The binder covers a patch of a bacterial stress-response A/B barrel domain-containing protein where a helical stretch, several strands and a loop come together. The strands contribute mostly nonpolar side chains, while the helices and loop carry many charged ones.

Target sequence: MINHIVLLKCRADIAEQQLSNLFCSLHDLVEKIPGLQSCTSGSNCSPEGMNRGYSHAFYMHFCSEQSRDAYLTHPQHEQVKLLIADALEKTKDNLLVMDF

The starting binder has 93 residues and three helices: DRRRRRLLRRLFRRIRIVRFRIRNFHISRRRRHPSSNRRSQSQQAQEIQEVLKATKNLLKEAIKTNGKDDSKEVKKYEKQIDEAEQKFLLMFI

In silico complex, binder last:
Amino acid sequence: MINHIVLLKCRADIAEQQLSNLFCSLHDLVEKIPGLQSCTSGSNCSPEGMNRGYSHAFYMHFCSEQSRDAYLTHPQHEQVKLLIADALEKTKDNLLVMDF
Amino acid sequence: DRRRRRLLRRLFRRIRIVRFRIRNFHISRRRRHPSSNRRSQSQQAQEIQEVLKATKNLLKEAIKTNGKDDSKEVKKYEKQIDEAEQKFLLMFI
Repeated sequence: MINHIVLLKCRADIAEQQLSNLFCSLHDLVEKIPGLQSCTSGSNCSPEGMNRGYSHAFYMHFCSEQSRDAYLTHPQHEQVKLLIADALEKTKDNLLVMDF
Repeated sequence: DRRRRRLLRRLFRRIRIVRFRIRNFHISRRRRHPSSNRRSQSQQAQEIQEVLKATKNLLKEAIKTNGKDDSKEVKKYEKQIDEAEQKFLLMFI
């Protein structure tokens, strides 16, 4: 069992439709990638301002390390990575990844 | 120019950190053997390392030389490092 958490610093000038398309594309991967069991995503709604600039997140659940590893280079996911790259701020530390 | 050299040395430190992280990725992945995934990620990591190695060598020579403050030079190196860091991070999401 692998919990894959990704925090994103999305560009302030990004259109809401572009973000919606990105996260819909991520959610669609559940039906396309073996071993990817679920995807949850959203914008930061914490009022304390402790998000350190990370504005959005997605969270995926995998049945195994092997399925998570296959996902990282899966062709359908590689296409979505282009959408992620375009959505991100052009700053260092615009992504944070934690697996447990 | 002290400002130019300071900026270039900062970029040199950034490259060393990124290259260290990529080297540690290779060590960690040797213990996991989905061979198709390992080869693709190994190829991506190698490409990033080659760009960073070339950039590091150029920065090392630039730091040794007396040069005029050229913001385009510093921005060019910074862009190359930023792109390499981005490509590496994208391998894991």

Nothing here has been assayed: the structures and all effects on binding come from a model. Each step edits the reference, meaning the best design so far. Target residues are labelled as such, and all others belong to the binder.

The first step is R10E, which reverses a charge in helix 1 at a position with no steady target contact. With this edit, the binder is predicted to bind better, and it becomes the reference. E10 makes no steady contact either, but the binder shifts, separating R29 from target D69 and N37 from target A70. The contacts do not explain the gain, though less crowding of positive charge in this arginine-rich helix may contribute.

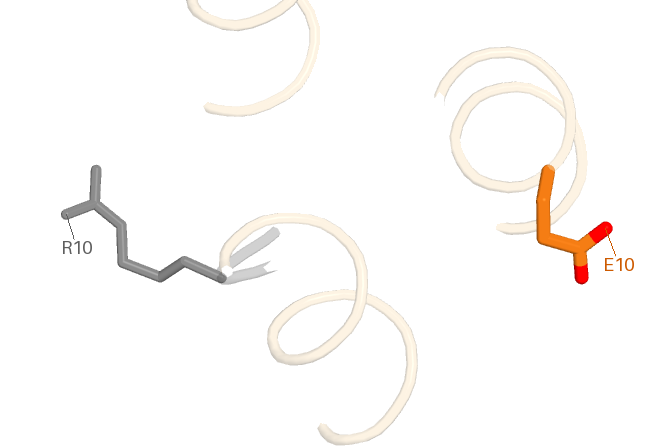
R10E is shown with the old binder laid onto the new pose, the old side chain gray and the new one orange; target residues, blue in close-ups, are too distant to be drawn. Throughout, dashed lines are the polar contacts of just the one model drawn; some don't hold up in repeat predictions, and the text doesn't count them.

H26N and R30N together replace two helix 1 residues that have no lasting hold on the target. Checked computationally, the pair looks like a wash, and the reference stays. N30 only brushes target T73, N26 makes no steady contact, and L89 loses its packing against target L95.

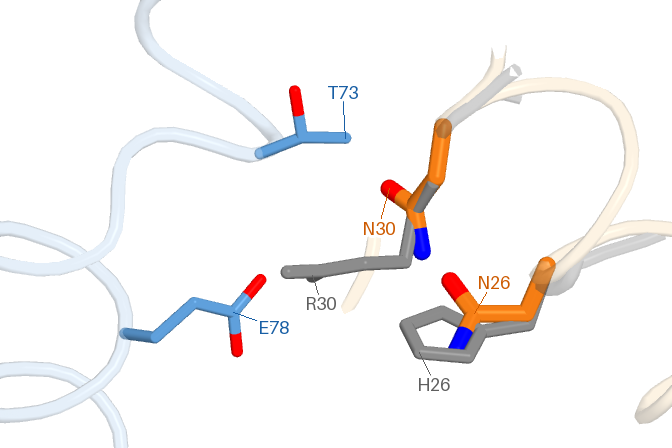
H26N and R30N are shown with target T73 and E78.

L90Q alters a helix 3 leucine whose backbone hydrogen-bonds to target K81. Applied to the reference, it yields a looser predicted binder and is dropped. The backbone bond survives, so the likely cost is a polar amide placed near target L88 and L95.

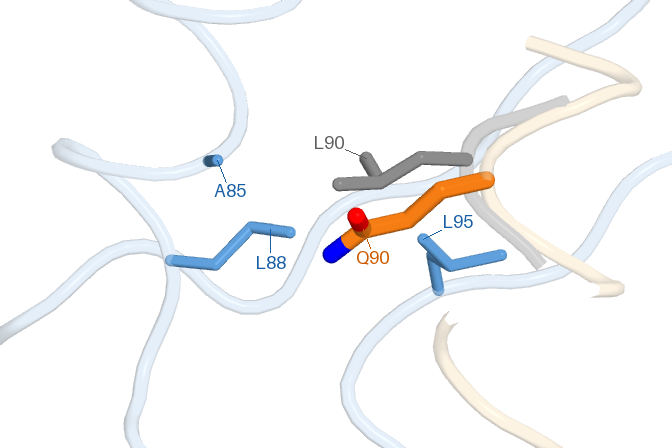
L90Q is shown with target A85, L88 and L95.

The next step combines M91E and I93V. M91 grazes target L72 and K81. The terminal I93 packs against target V6, I84 and L95, and its backbone hydrogen-bonds to target H4, Y71 and H77. If both edits are made, binding is expected to improve, and both are carried forward. V93 gives up the bond to target H77 but adds packing against target K81, while E91 touches as lightly as methionine did. Valine may fit more easily, or the acid may complement the nearby lysine; the step cannot separate the two.

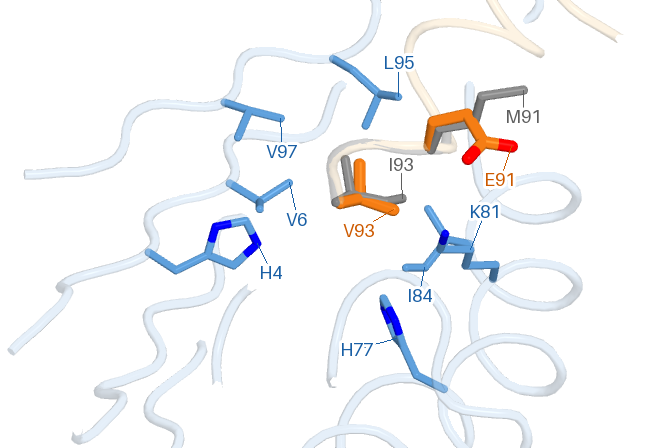
M91E and I93V are shown with target H4, V6, H77, K81, I84, L95 and V97.

Q86V replaces a helix 3 glutamine that hydrogen-bonds to target N94. In the model it is neither an upgrade nor a downgrade, so Q86 stays. Valine makes only glancing contact with target L88 and N94, and V93 loses target I84. The hydrogen bond appears dispensable in this design.

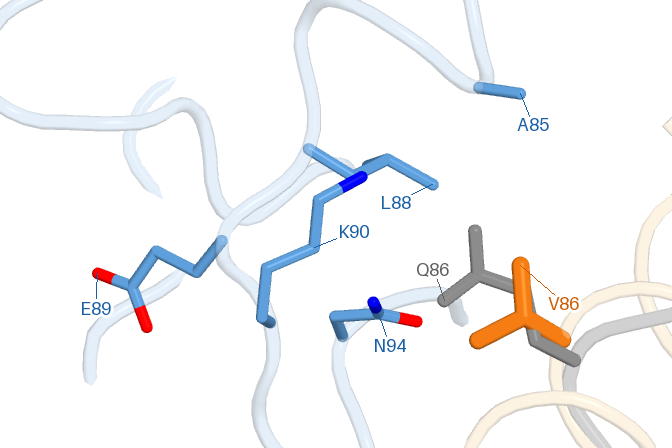
Q86V is shown with target A85, L88, E89, K90 and N94.

V93W enlarges the terminal residue, which nestles among target V6, K81, I84 and L95 and bonds to target H4 and Y71. The edit yields a far looser predicted binder and is discarded. The model can no longer place the binder reliably, probably because a pocket that accepts valine or isoleucine has no room for an indole ring.

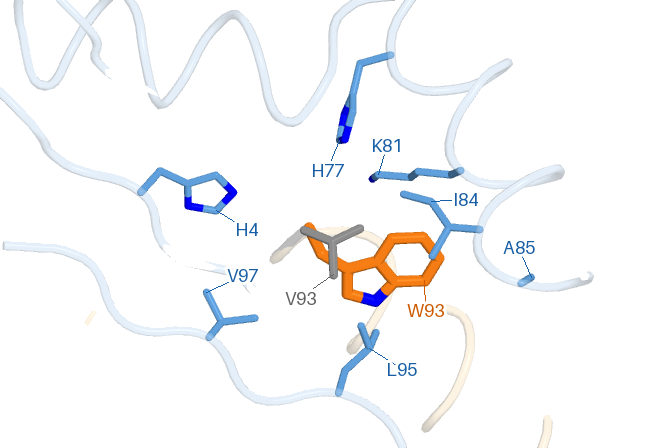
V93W is shown with target H4, H77, K81, I84, A85, L95 and V97.

D82E lengthens a helix 3 acid that rests against target K92. If it is made, the binder should bind about equally well by prediction, and the reference is unchanged. E82 merely skims target K90, and the binder's E78 loses a salt bridge to target K92. Extra reach with the same charge seems to offer little.

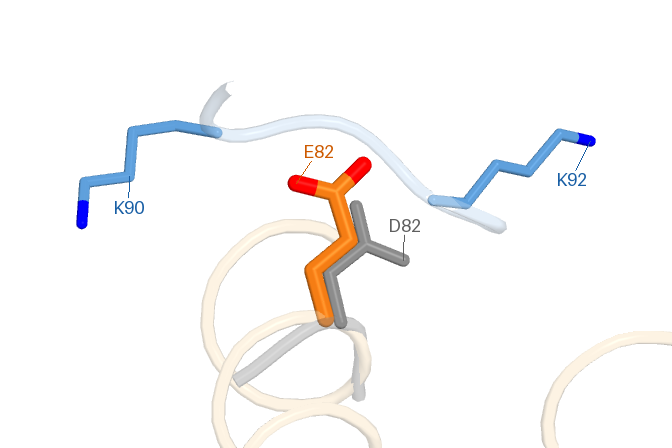
D82E is shown with target K90 and K92.

L90M returns to the leucine whose backbone bonds to target K81. The computed result looks like a draw, and leucine is retained. Methionine keeps the bond and packs against target K81 and I84, although the binder's E78 again loses its salt bridge. A flexible nonpolar chain appears to be a fair substitute here.

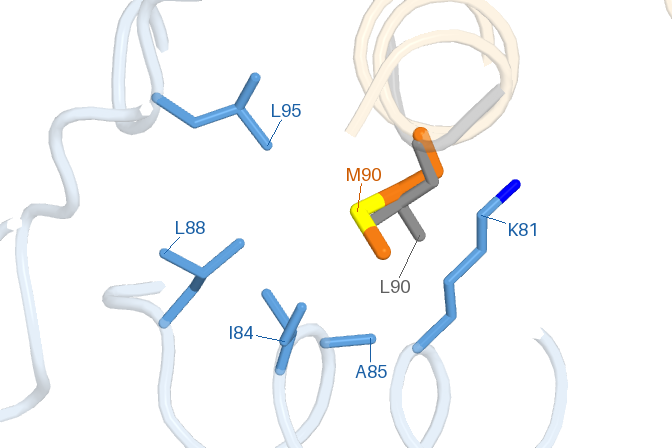
L90M is shown with target K81, I84, A85, L88 and L95.

L90V shortens the same residue, with its backbone bond to target K81. This yields weaker modelled binding and is set aside. V90 packs against that lysine, but the bond now comes from the backbone of E91. Taken with glutamine and methionine, the result suggests that position 90 needs both length and nonpolar character; valine is also less suited to a helix.

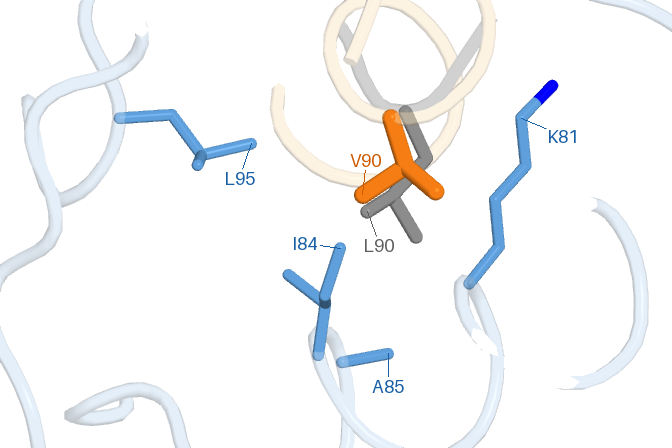
L90V is shown with target K81, I84, A85 and L95.

F92K changes a phenylalanine at the end of helix 3 that lightly touches target H4, L72 and V97. With lysine there, the binder is predicted to bind much worse, so F92 stays. K92 packs against target V97, while R38 loses its salt bridge to target D69. A charge is probably costly on this largely nonpolar surface, however light the ring's contacts appear.

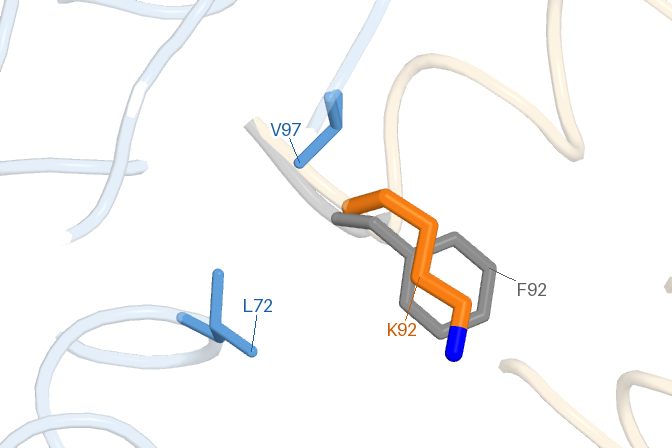
F92K is shown with target L72 and V97.

E91L removes the acid that grazes target L72 and K81. Checked in the model, it looks like a large downgrade and is not kept. Leucine makes the same faint contacts, but the binder shifts, and R30 loses the packing against target T73 and the salt bridge to target E78 that it has in the reference. The acid may help R30 sit close to target K81, a like charge.

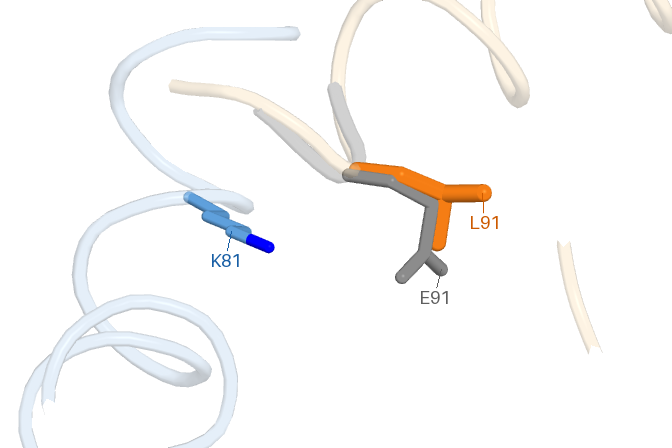
E91L is shown with target K81.

R29H replaces a helix 1 arginine lying against target T73. Applied to this binder, it yields looser predicted binding, and arginine remains. Histidine packs against both target L72 and T73, so the contacts offer no clear reason for the decline.

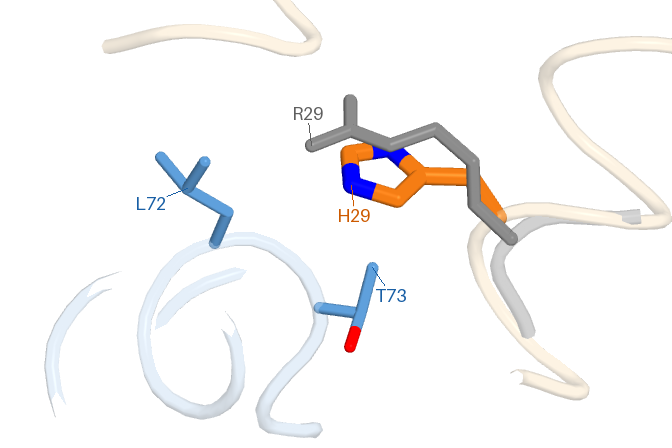
R29H is shown with target L72 and T73.

D82I puts a branched nonpolar side chain in place of the aspartate resting on target K92. If it is made, the binder is expected to bind better, and this design becomes the reference. I82 packs along target K90, T91 and K92. The binder's E78 loses its salt bridge, but K56 gains one with target D93, E85 bonds to that residue's backbone, and Q86 packs against target L88. Lysines have long hydrocarbon stems, which isoleucine probably covers better than either acid does.

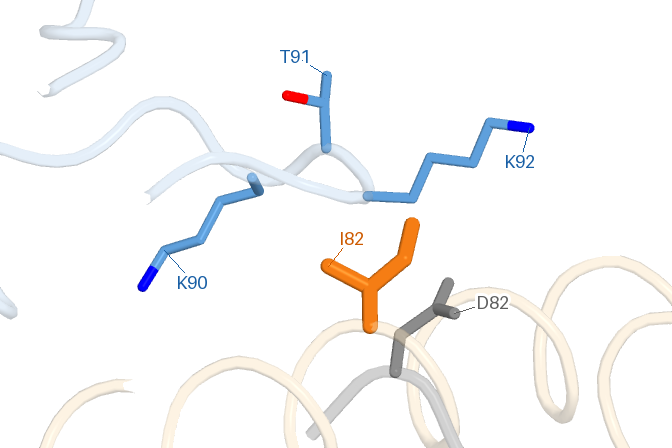
D82I is shown with target K90, T91 and K92.

E91H revisits the glutamate in slight contact with target L72 and K81. The calculation marks it as a steep downgrade, and E91 stays. Histidine touches the same residues, yet R30 loses its hold on target T73 and E78, as it does with leucine. The shared pattern points to the negative charge as the useful feature.

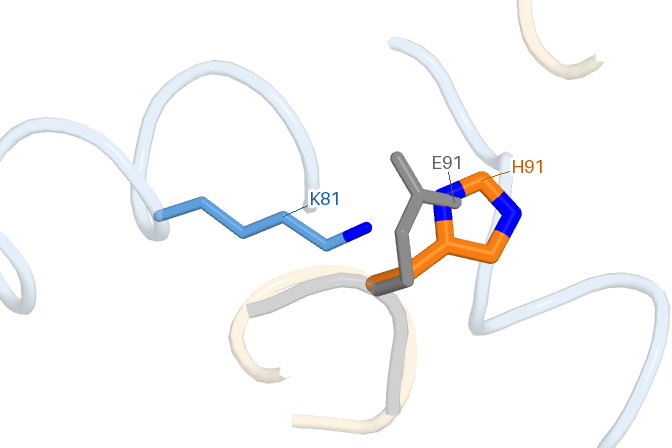
E91H is shown with target K81.

E85S shortens a helix 3 glutamate that hydrogen-bonds to the backbone of target D93, despite their like charges. The edit yields a weaker binder in the model and is dropped. Serine bonds to the backbone of target K92 instead. Glutamate's reach, or its stronger preference for helices, may outweigh the repulsion.

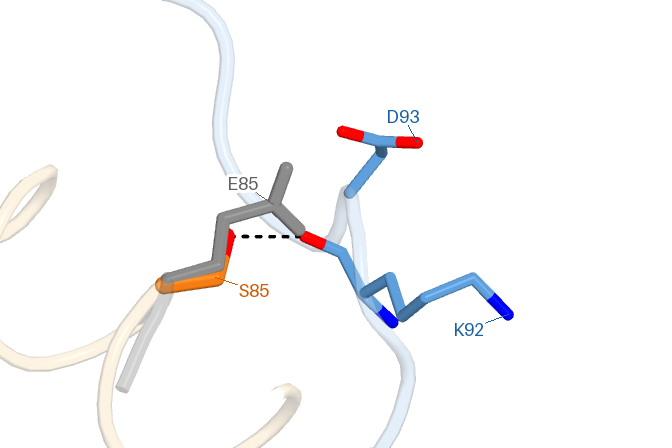
E85S is shown with target K92 and D93.

I63K adds a charge in helix 2, at a position without steady target contact. With this edit, the binder is predicted to bind about as well as before, so the reference stands. Lysine also stays clear of the target, which likely explains the indifference.

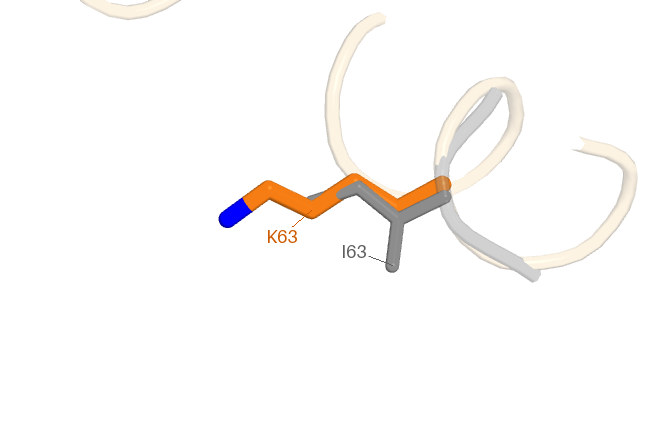
I63K is shown with no target residue near enough to be drawn.

Q86Y replaces the glutamine that now both packs against target L88 and bonds to target N94. Checked computationally, it looks like a major downgrade and is discarded. Tyrosine packs against target K90 and N94, but the binder shifts and R30 loses its target contacts. Since the small valine was tolerated earlier, the ring's bulk is a plausible cause.

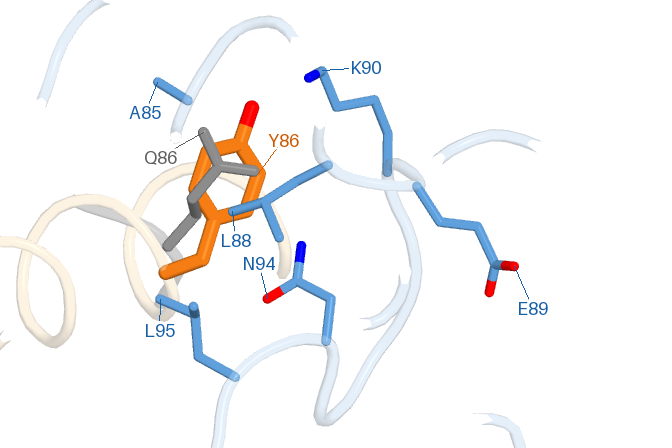
Q86Y is shown with target A85, L88, E89, K90, N94 and L95.

Q49A and Q86T pair an edit in helix 2, where Q49 has no steady contact, with another at the glutamine touching target L88 and N94. Together they yield a far looser predicted binder, and neither is kept. A49 remains out of contact, and T86 bonds to target N94 but loses target L88. The binder shifts and R30 again lets go. Neither edit can be blamed alone, particularly as the similarly sized valine was neutral in an earlier reference.

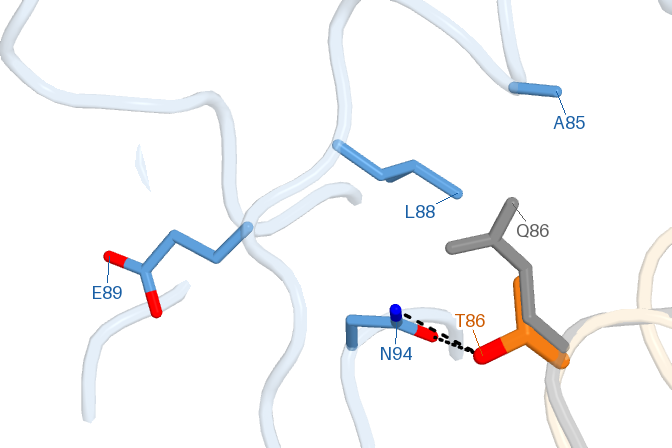
Q86T, made together with Q49A, is shown with target A85, L88, E89 and N94.

The best design carries R10E, D82I, M91E and I93V. It is predicted to bind far better than the start, and the model places its interface with confidence.

Final sequence: DRRRRRLLRELFRRIRIVRFRIRNFHISRRRRHPSSNRRSQSQQAQEIQEVLKATKNLLKEAIKTNGKDDSKEVKKYEKQIIEAEQKFLLEFV

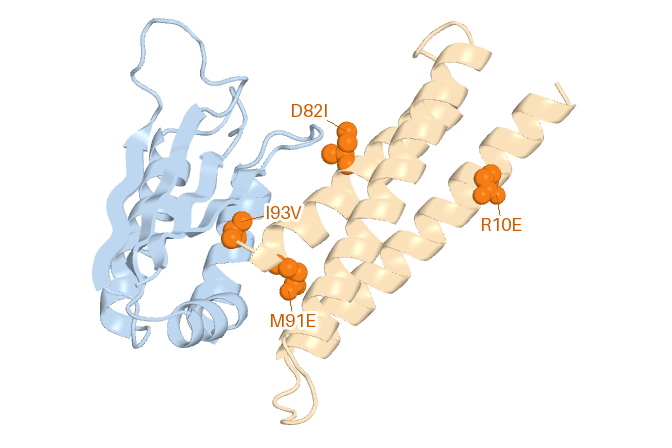
The final complex has the target in pale blue and the binder in pale orange, with side chains that differ from the start as orange spheres.

For this target, the predictions favor an interface carried by helix 3 and the chain terminus. Position 93 wants a compact nonpolar side chain, such as valine, against target V6 and L95, with its backbone bonded to target H4 and Y71. Around it, L89 covers target L95, leucine or methionine at 90 lies by target I84, and F92 covers target V97. Along the target's loop, the model prefers isoleucine at 82 and glutamate at 85, and glutamine at 86 is unbeaten. Glutamate at 91 and arginine at 29 are worth keeping, while R30, R38 and K56 form salt bridges to target E78, D69 and D93.

The predictions argue against bulky rings at 86 and 93, a short or polar side chain at 90, lysine at 92, serine at 85 and loss of the acid at 91. They also counsel caution with edits that pull R30 off the target, a feature of several of the largest computed losses.